# Reshaping a minibinder for a Hymenobacter methyltransferase domain protein

The starting design is a 66-residue minibinder with an acidic opening loop and two helices. Its target is a methyltransferase domain-containing protein from Hymenobacter.

Target sequence: MPPTLPDSGFDRVAAFYDPLAQLVYGRALLAAQQAALVAGLPAGAPRVLVIGGGTGWVLTEVLRQRPWAQVLYLEASPRMLDRARRQVPTGAAAQVEFRLGTEATLDPAERFEVIVTFFLLDLFEAGRLRRLVARLHQARQPNAPWLLADFAAPRTWWQRGLLAAMYGFFRATTGISARSLPPIHQTMASLGLRPVQEQRFFGGMVEAVVWQ

Starting design: DDDEDDMSSPKFKLKRFQRQYFALFLYQAEKLLKENPGDLKAFIELVKDFQKNFLEAFEKEKKELE

Computed backbone of the complex, before any changes:
Amino acid sequence: MPPTLPDSGFDRVAAFYDPLAQLVYGRALLAAQQAALVAGLPAGAPRVLVIGGGTGWVLTEVLRQRPWAQVLYLEASPRMLDRARRQVPTGAAAQVEFRLGTEATLDPAERFEVIVTFFLLDLFEAGRLRRLVARLHQARQPNAPWLLADFAAPRTWWQRGLLAAMYGFFRATTGISARSLPPIHQTMASLGLRPVQEQRFFGGMVEAVVWQ
Amino acid sequence: DDDEDDMSSPKFKLKRFQRQYFALFLYQAEKLLKENPGDLKAFIELVKDFQKNFLEAFEKEKKELE
């Protein structure tokens, strides 16, 4: 593995080849996630649902900010779940349940003081998004915040063009692509949720939102 | 068909990979343009490198999900 190169845009592109090297650059993707956690994690020892948490940075940051949090880490990828499991300190293992699956595995009586969905909701078409969001809403304790970090609807013409070009590139080269960003804000609002804090990143193309 | 939105499916996992990779591109592009405002040539080279490197990374990720 080559050594870390000087910080320039061109030097850092070479690391895209190696998924393990993405951990070195992965903190660059975390600004929105950290902002949502700082703004919205309840005090004390909250009961937290993390769904679609990926490799587990979210989990380690939740435990750093709230050392006594009780976390359900729900992830449908066995590989991602295994990687997240390896990141938990031995002393916190009793605080975390790792569950392989989707929102379909949630028991009807399970309730959470905070819901965390980071870079998950944008992957669904509108109908599936509505069902997912409705089910997660039912798992909220009263007034439980919902922490979102995700792609935001583009605000400028060049952002619309960039997003369209990216979707076109992915479709042309892989055949697998979402066609447009789904209506996340409309879906959340339809259940009576309101954004109580918002921050935008990367020229507004990514957002961190606390819904309550 | 239905597996595009099935969180356990390979297609969904690959779509997730695409979006994570694009988010990393957006971060690098913002940093480049802040450090080199108006440098269109540098931005175009970043886009070319992103496209080339993404295709290799995508094929590797696809094989790991098989």

The binder's first helix supplies most of the interface, meeting both charged and hydrophobic target residues, including E75, D122, L123 and F151. The second helix lies against the target's F169, F170 and T174, while the loop reaches target F124.

Each design is compared with the parent, the best design so far. All structures and binding outcomes here are computational estimates, and none has been measured.

## What do F22W, E35K, K52R and F54M do together?

Predicted affinity decreases sharply. In the first helix, the bulkier W22 keeps target F151 and M166 but trades L163 and F170 for L162. In the second, M54 loses the phenylalanine's contact with target T174. The binder shifts, and its Q18 loses hydrogen bonds. Positions 35 and 52 make no lasting contact, so the aromatic replacements are the likelier culprits.

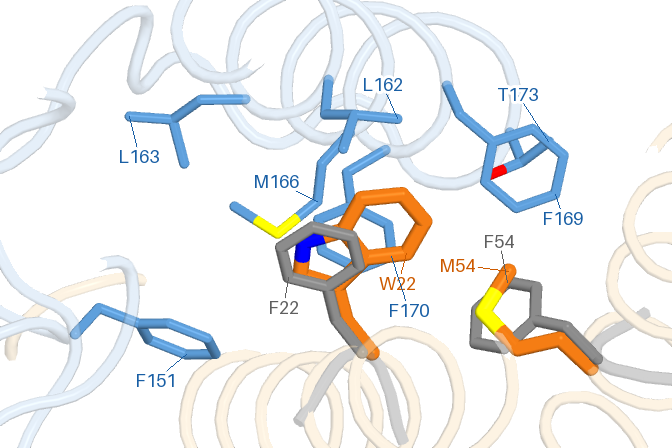
F22W and F54M, with old side chains in gray, new ones in orange and target residues, including F151, M166 and F170, in blue. These views use one predicted model apiece and draw its polar contacts as dashes; the discussion ignores those that don't recur across predictions.

## Does Q51I make a difference?

Predicted binding is essentially unchanged. Glutamine and isoleucine both rest against target F169 from the second helix, so the greasier side chain finds no new partner. The parent stays.

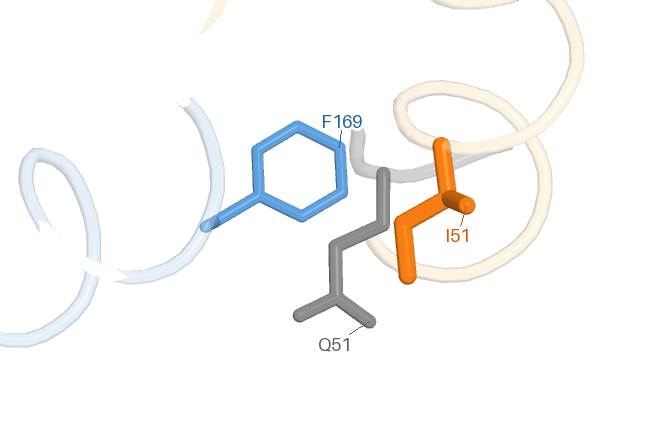
Q51I beside target F169.

## What happens with R19F?

This change is predicted to boost binding. In the first helix, R19 forms a salt bridge and a backbone hydrogen bond with target D122 while lying against L123, F151 and Y167. Phenylalanine gives up the polar bonds but touches the same residues. This largely hydrophobic pocket probably suits a ring better than a charge that must shed water to enter. R19F carries forward.

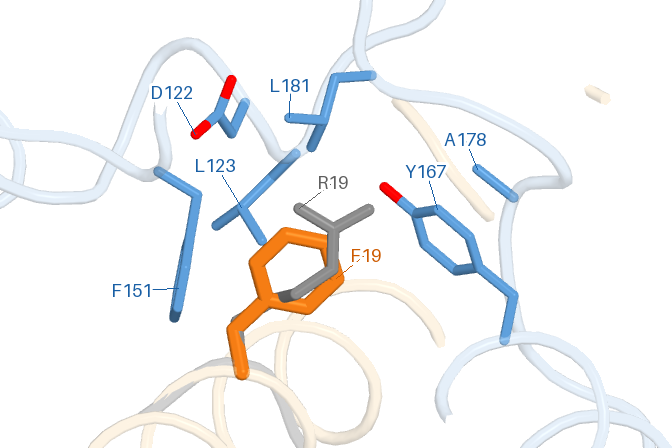
R19F among target D122, L123, F151 and Y167.

## How do K13L, L24A, K31V and E35D fare?

The modelled interaction stays about as strong, and the parent is kept. All four changes lie in the first helix. L13 still touches target S77, and the smaller A24 still reaches target Y25. V31 removes a positive charge near target R12, while position 35 remains out of contact.

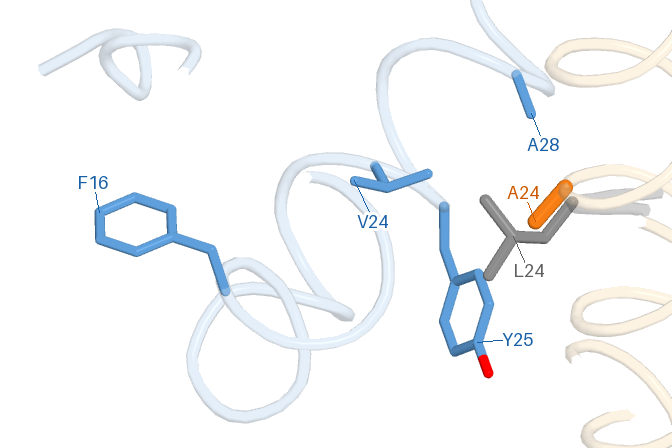
L24A near target F16, V24, Y25 and A28.

## What comes of D5Y, F12W, K13H and Q28F?

Predicted binding is greatly reduced. In the loop, Y5 leaves target E125 and R128 for T102, E103 and L120. In the first helix, W12 loses target F124 and H13 loses target S77, although F28 finds new contacts. The binder shifts, and its R16 loses a salt bridge to target E75. The added bulk may not fit the original arrangement.

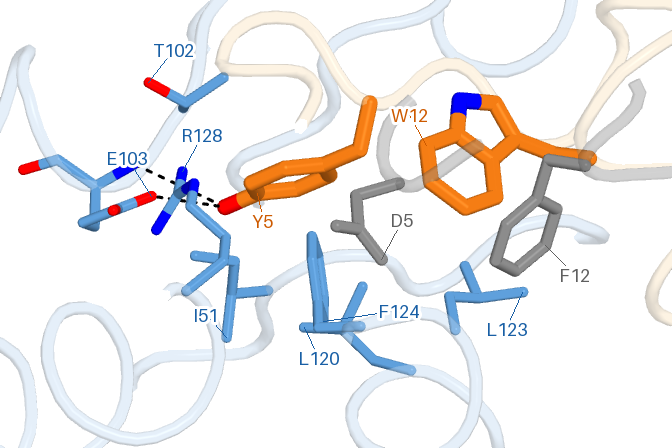
D5Y and F12W near target T102, L123 and F124, with the old binder laid onto the new pose.

## What about Q18A with L24I?

Predicted affinity increases. In the first helix, A18 keeps target F170 but gives up glutamine's hydrogen bonds to T174 and the I176 backbone. Position 24 switches from target Y25 to F16. Meanwhile, the binder's E4 settles against target I176 and hydrogen-bonds to S177. Alanine may make room for the loop, though neither change is tested alone. Both join the parent.

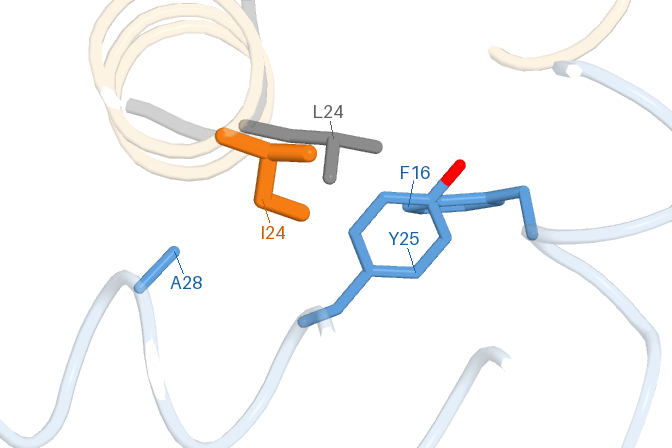
L24I near target F16, Y25 and A28.

## Where do E4P, Q20N, L26Q and K60S lead?

The modelled interaction gets much weaker. Proline loses E4's hydrogen bonds to target S177. In the first helix, the polar Q26 loses leucine's contacts with target F151 and F202, and N20 leaves target L29 to hydrogen-bond with Y25. S60 only grazes the target. The binder shifts, plausibly because both loop and helix lose anchors.

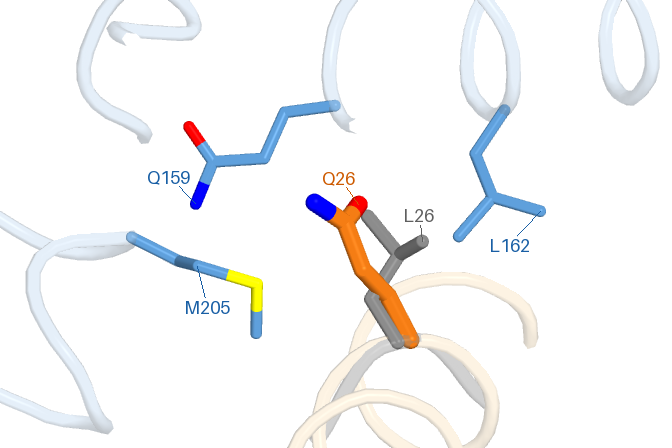
L26Q near target Q159, L162 and M205, with the old binder overlaid on the new pose.

## How does pairing S8V with K15I turn out?

The pair is predicted to diminish binding. In the first helix, K15 hydrogen-bonds to the backbone of target L123, which an isoleucine side chain cannot do. I15 instead lies against target I176 and A178, while the loop's V8 meets target L123 and F124. The binder shifts and its E4 loses hydrogen bonds, costs that seem to outweigh the new packing.

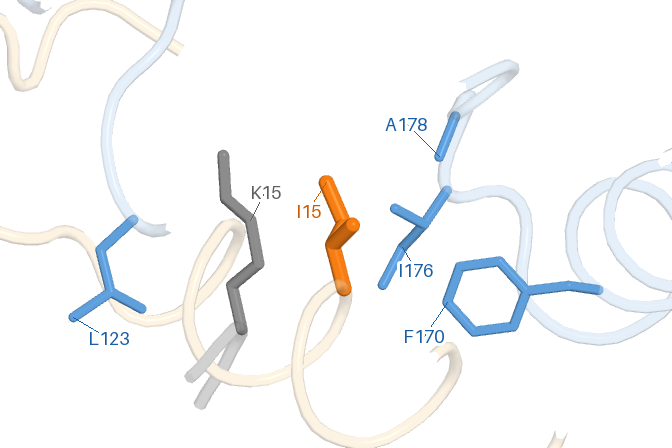
K15I among target L123, F170, I176 and A178.

## Does Y21S matter?

Predicted affinity holds steady. Serine loses the tyrosine's contact with target F16, while binder F17, a helical turn away, picks up target Y17. The ring at position 21 appears dispensable, but the parent stays.

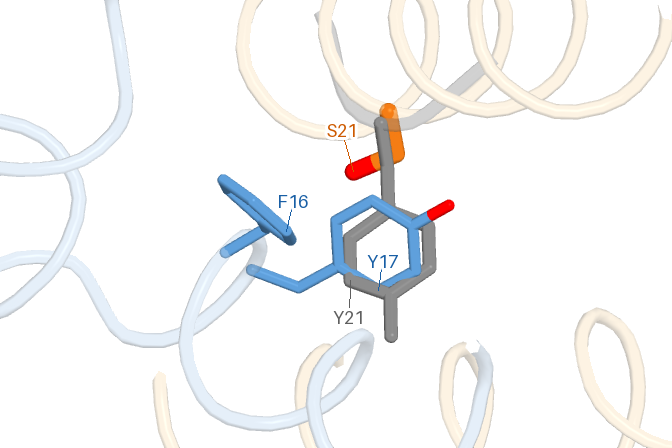
Y21S beside target F16 and Y17.

## What is the effect of F22E and E56N?

Predicted binding is greatly reduced, and the binder can no longer be placed reliably. The parent's F22 nestles among target F151, L162, M166, F170 and M205, whereas E56 in the second helix has no lasting contact. Putting a charge into that hydrophobic patch is the likely problem.

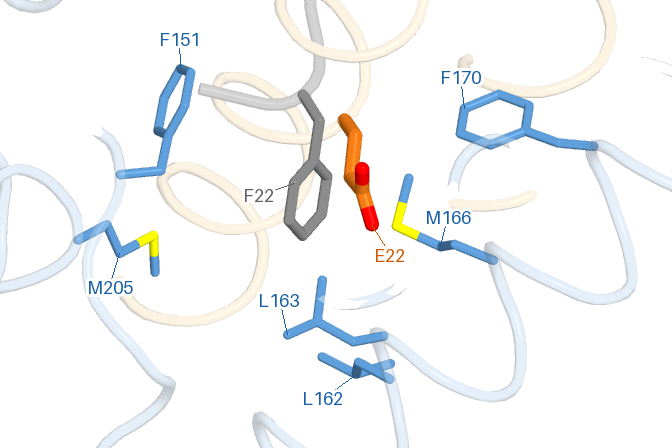
F22E with target F151, L162, M166, F170 and M205.

## How do D5Q and F54M compare with the parent?

The modelled interaction gets weaker. Q5 preserves the aspartate's contacts and removes a negative charge near target E125. M54 again loses target T174, which points tentatively to the missing ring on the second helix, though the effects are not separated.

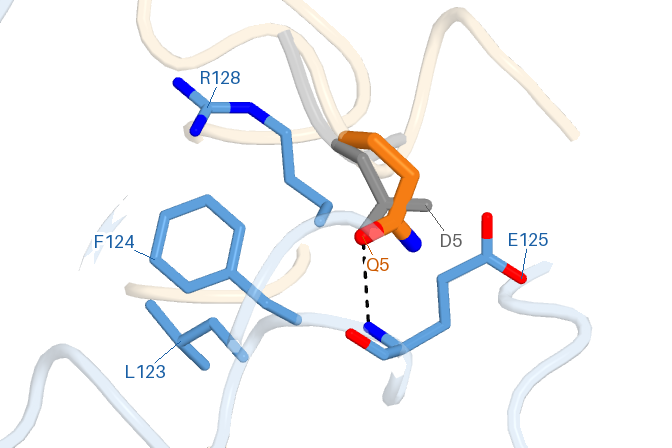
D5Q near target F124, E125 and R128.

## What follows from K13L, A18V, F50L and E64K?

Predicted affinity decreases steeply. In the second helix, K64 replaces a salt bridge to target R79 with a like-charge pairing, and L50 leaves target F169 for F16. L13 only brushes target S77. V18 still touches target F170, but binder F19 no longer does, perhaps through crowding. Any of these could contribute.

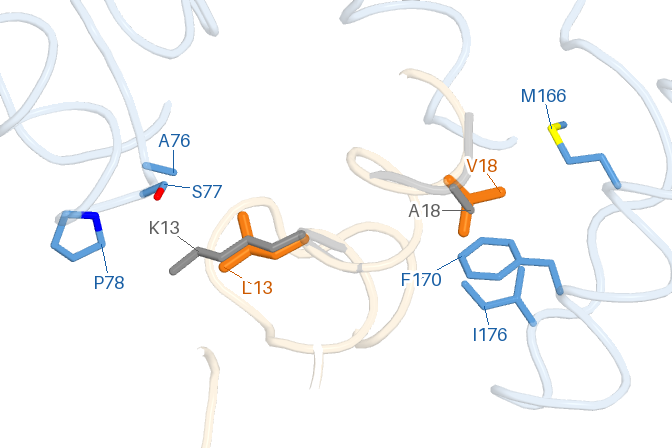
A18V and K13L with target S77, M166, F170 and I176.

## What do S8V and F58Q bring?

Predicted binding is reduced. V8 hardly meets the target, much like the serine. In the second helix, Q58 keeps the contact with target T174 and adds a hydrogen bond to the T173 backbone. These contacts do not explain the decline.

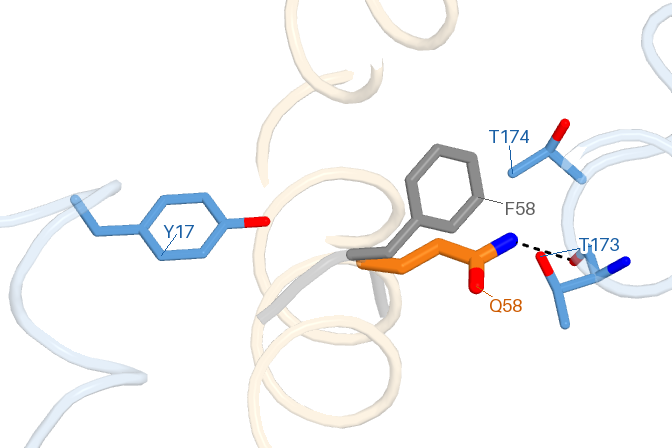
F58Q near target Y17, T173 and T174.

## How does E64Y fare?

Predicted binding is about the same, so the parent remains. Near the end of the second helix, tyrosine lies against target R79 in place of a salt bridge. Either that bridge contributes little or the ring makes up for it.

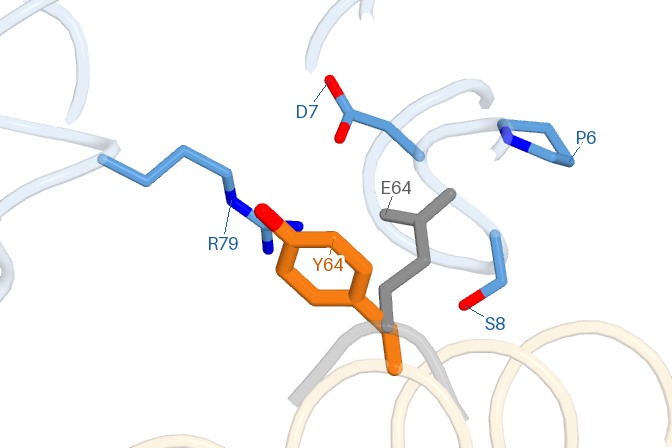
E64Y near target P6, D7, S8 and R79.

## What happens with D5P and F12I?

These changes are predicted to diminish binding severely, and the binder sits in a different pose. P5 touches target A76 and T102, abandoning F124, R128 and the hydrogen bond to the E125 backbone. I12 keeps target L123 but also loses F124. The grip around that target ring may help orient the binder.

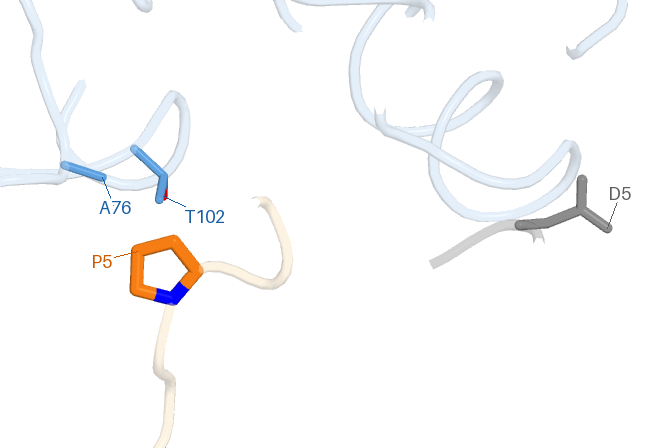
D5P near target A76 and T102, with the old binder laid onto the new pose.

## What do K13E, Y21S, F50Y and Q51M do together?

Predicted binding is improved, and all four changes are kept. Where lysine simply touches target S77, E13 hydrogen-bonds to it and forms a salt bridge with target R79. S21 loses target F16, Y50 loosens its contact with target F169, and M51 stays against that ring. The new charge pair is a plausible cause, especially as Y21S alone is neutral, but K13E is never isolated.

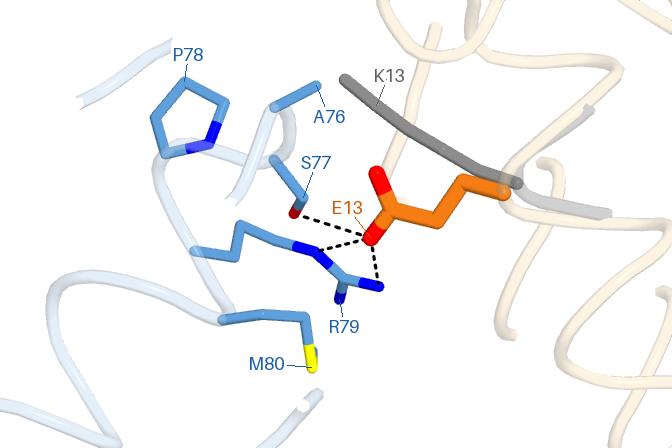
K13E near target S77, P78 and R79.

## The resulting design

The best design combines K13E, Q18A, R19F, Y21S, L24I, F50Y and Q51M. Its interface is confidently modelled, and its predicted binding is greatly improved over the start.

Final sequence: DDDEDDMSSPKFELKRFAFQSFAIFLYQAEKLLKENPGDLKAFIELVKDYMKNFLEAFEKEKKELE

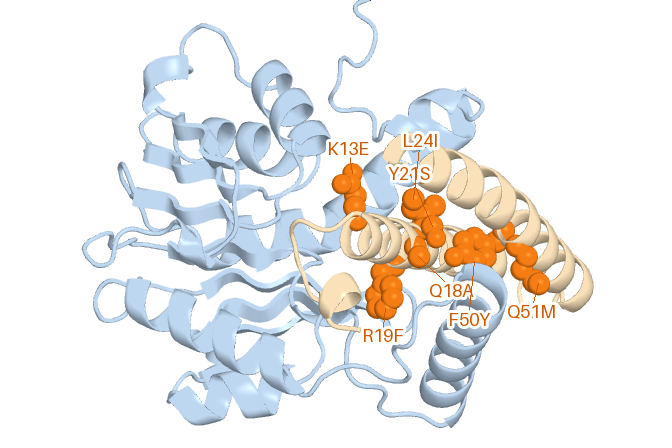
The whole final complex, with the target in pale blue, the binder in pale orange and side chains that differ from the start as orange spheres.

## What this target wants from a binder

The predictions favor a hydrophobic face on the first helix, with F19, F22 and L26 gathered around target F151. Phenylalanine at 19 is the only gain traced to a single change. A small A18 and a branched I24 are favored as a pair, while F54 and F58 on the second helix cover the target's F169 to T174 stretch.

Around that core, the favored designs match polar partners: binder E13 with target R79, binder R16 with target E75, and binder K15 with the backbone of target L123. The loop's E4 and D5 hydrogen-bond to target S177 and E125, respectively, and binder F12 rests on target F124. Binder positions 21, 51 and 64 each tolerate a quite different side chain.

The warnings come from combined changes, so they are less certain. The predictions disfavor charge or extra bulk at binder position 22, a polar residue at 26, replacing the phenylalanines at 12, 54 or 58, proline at 4 or 5, and a positive charge facing target R79.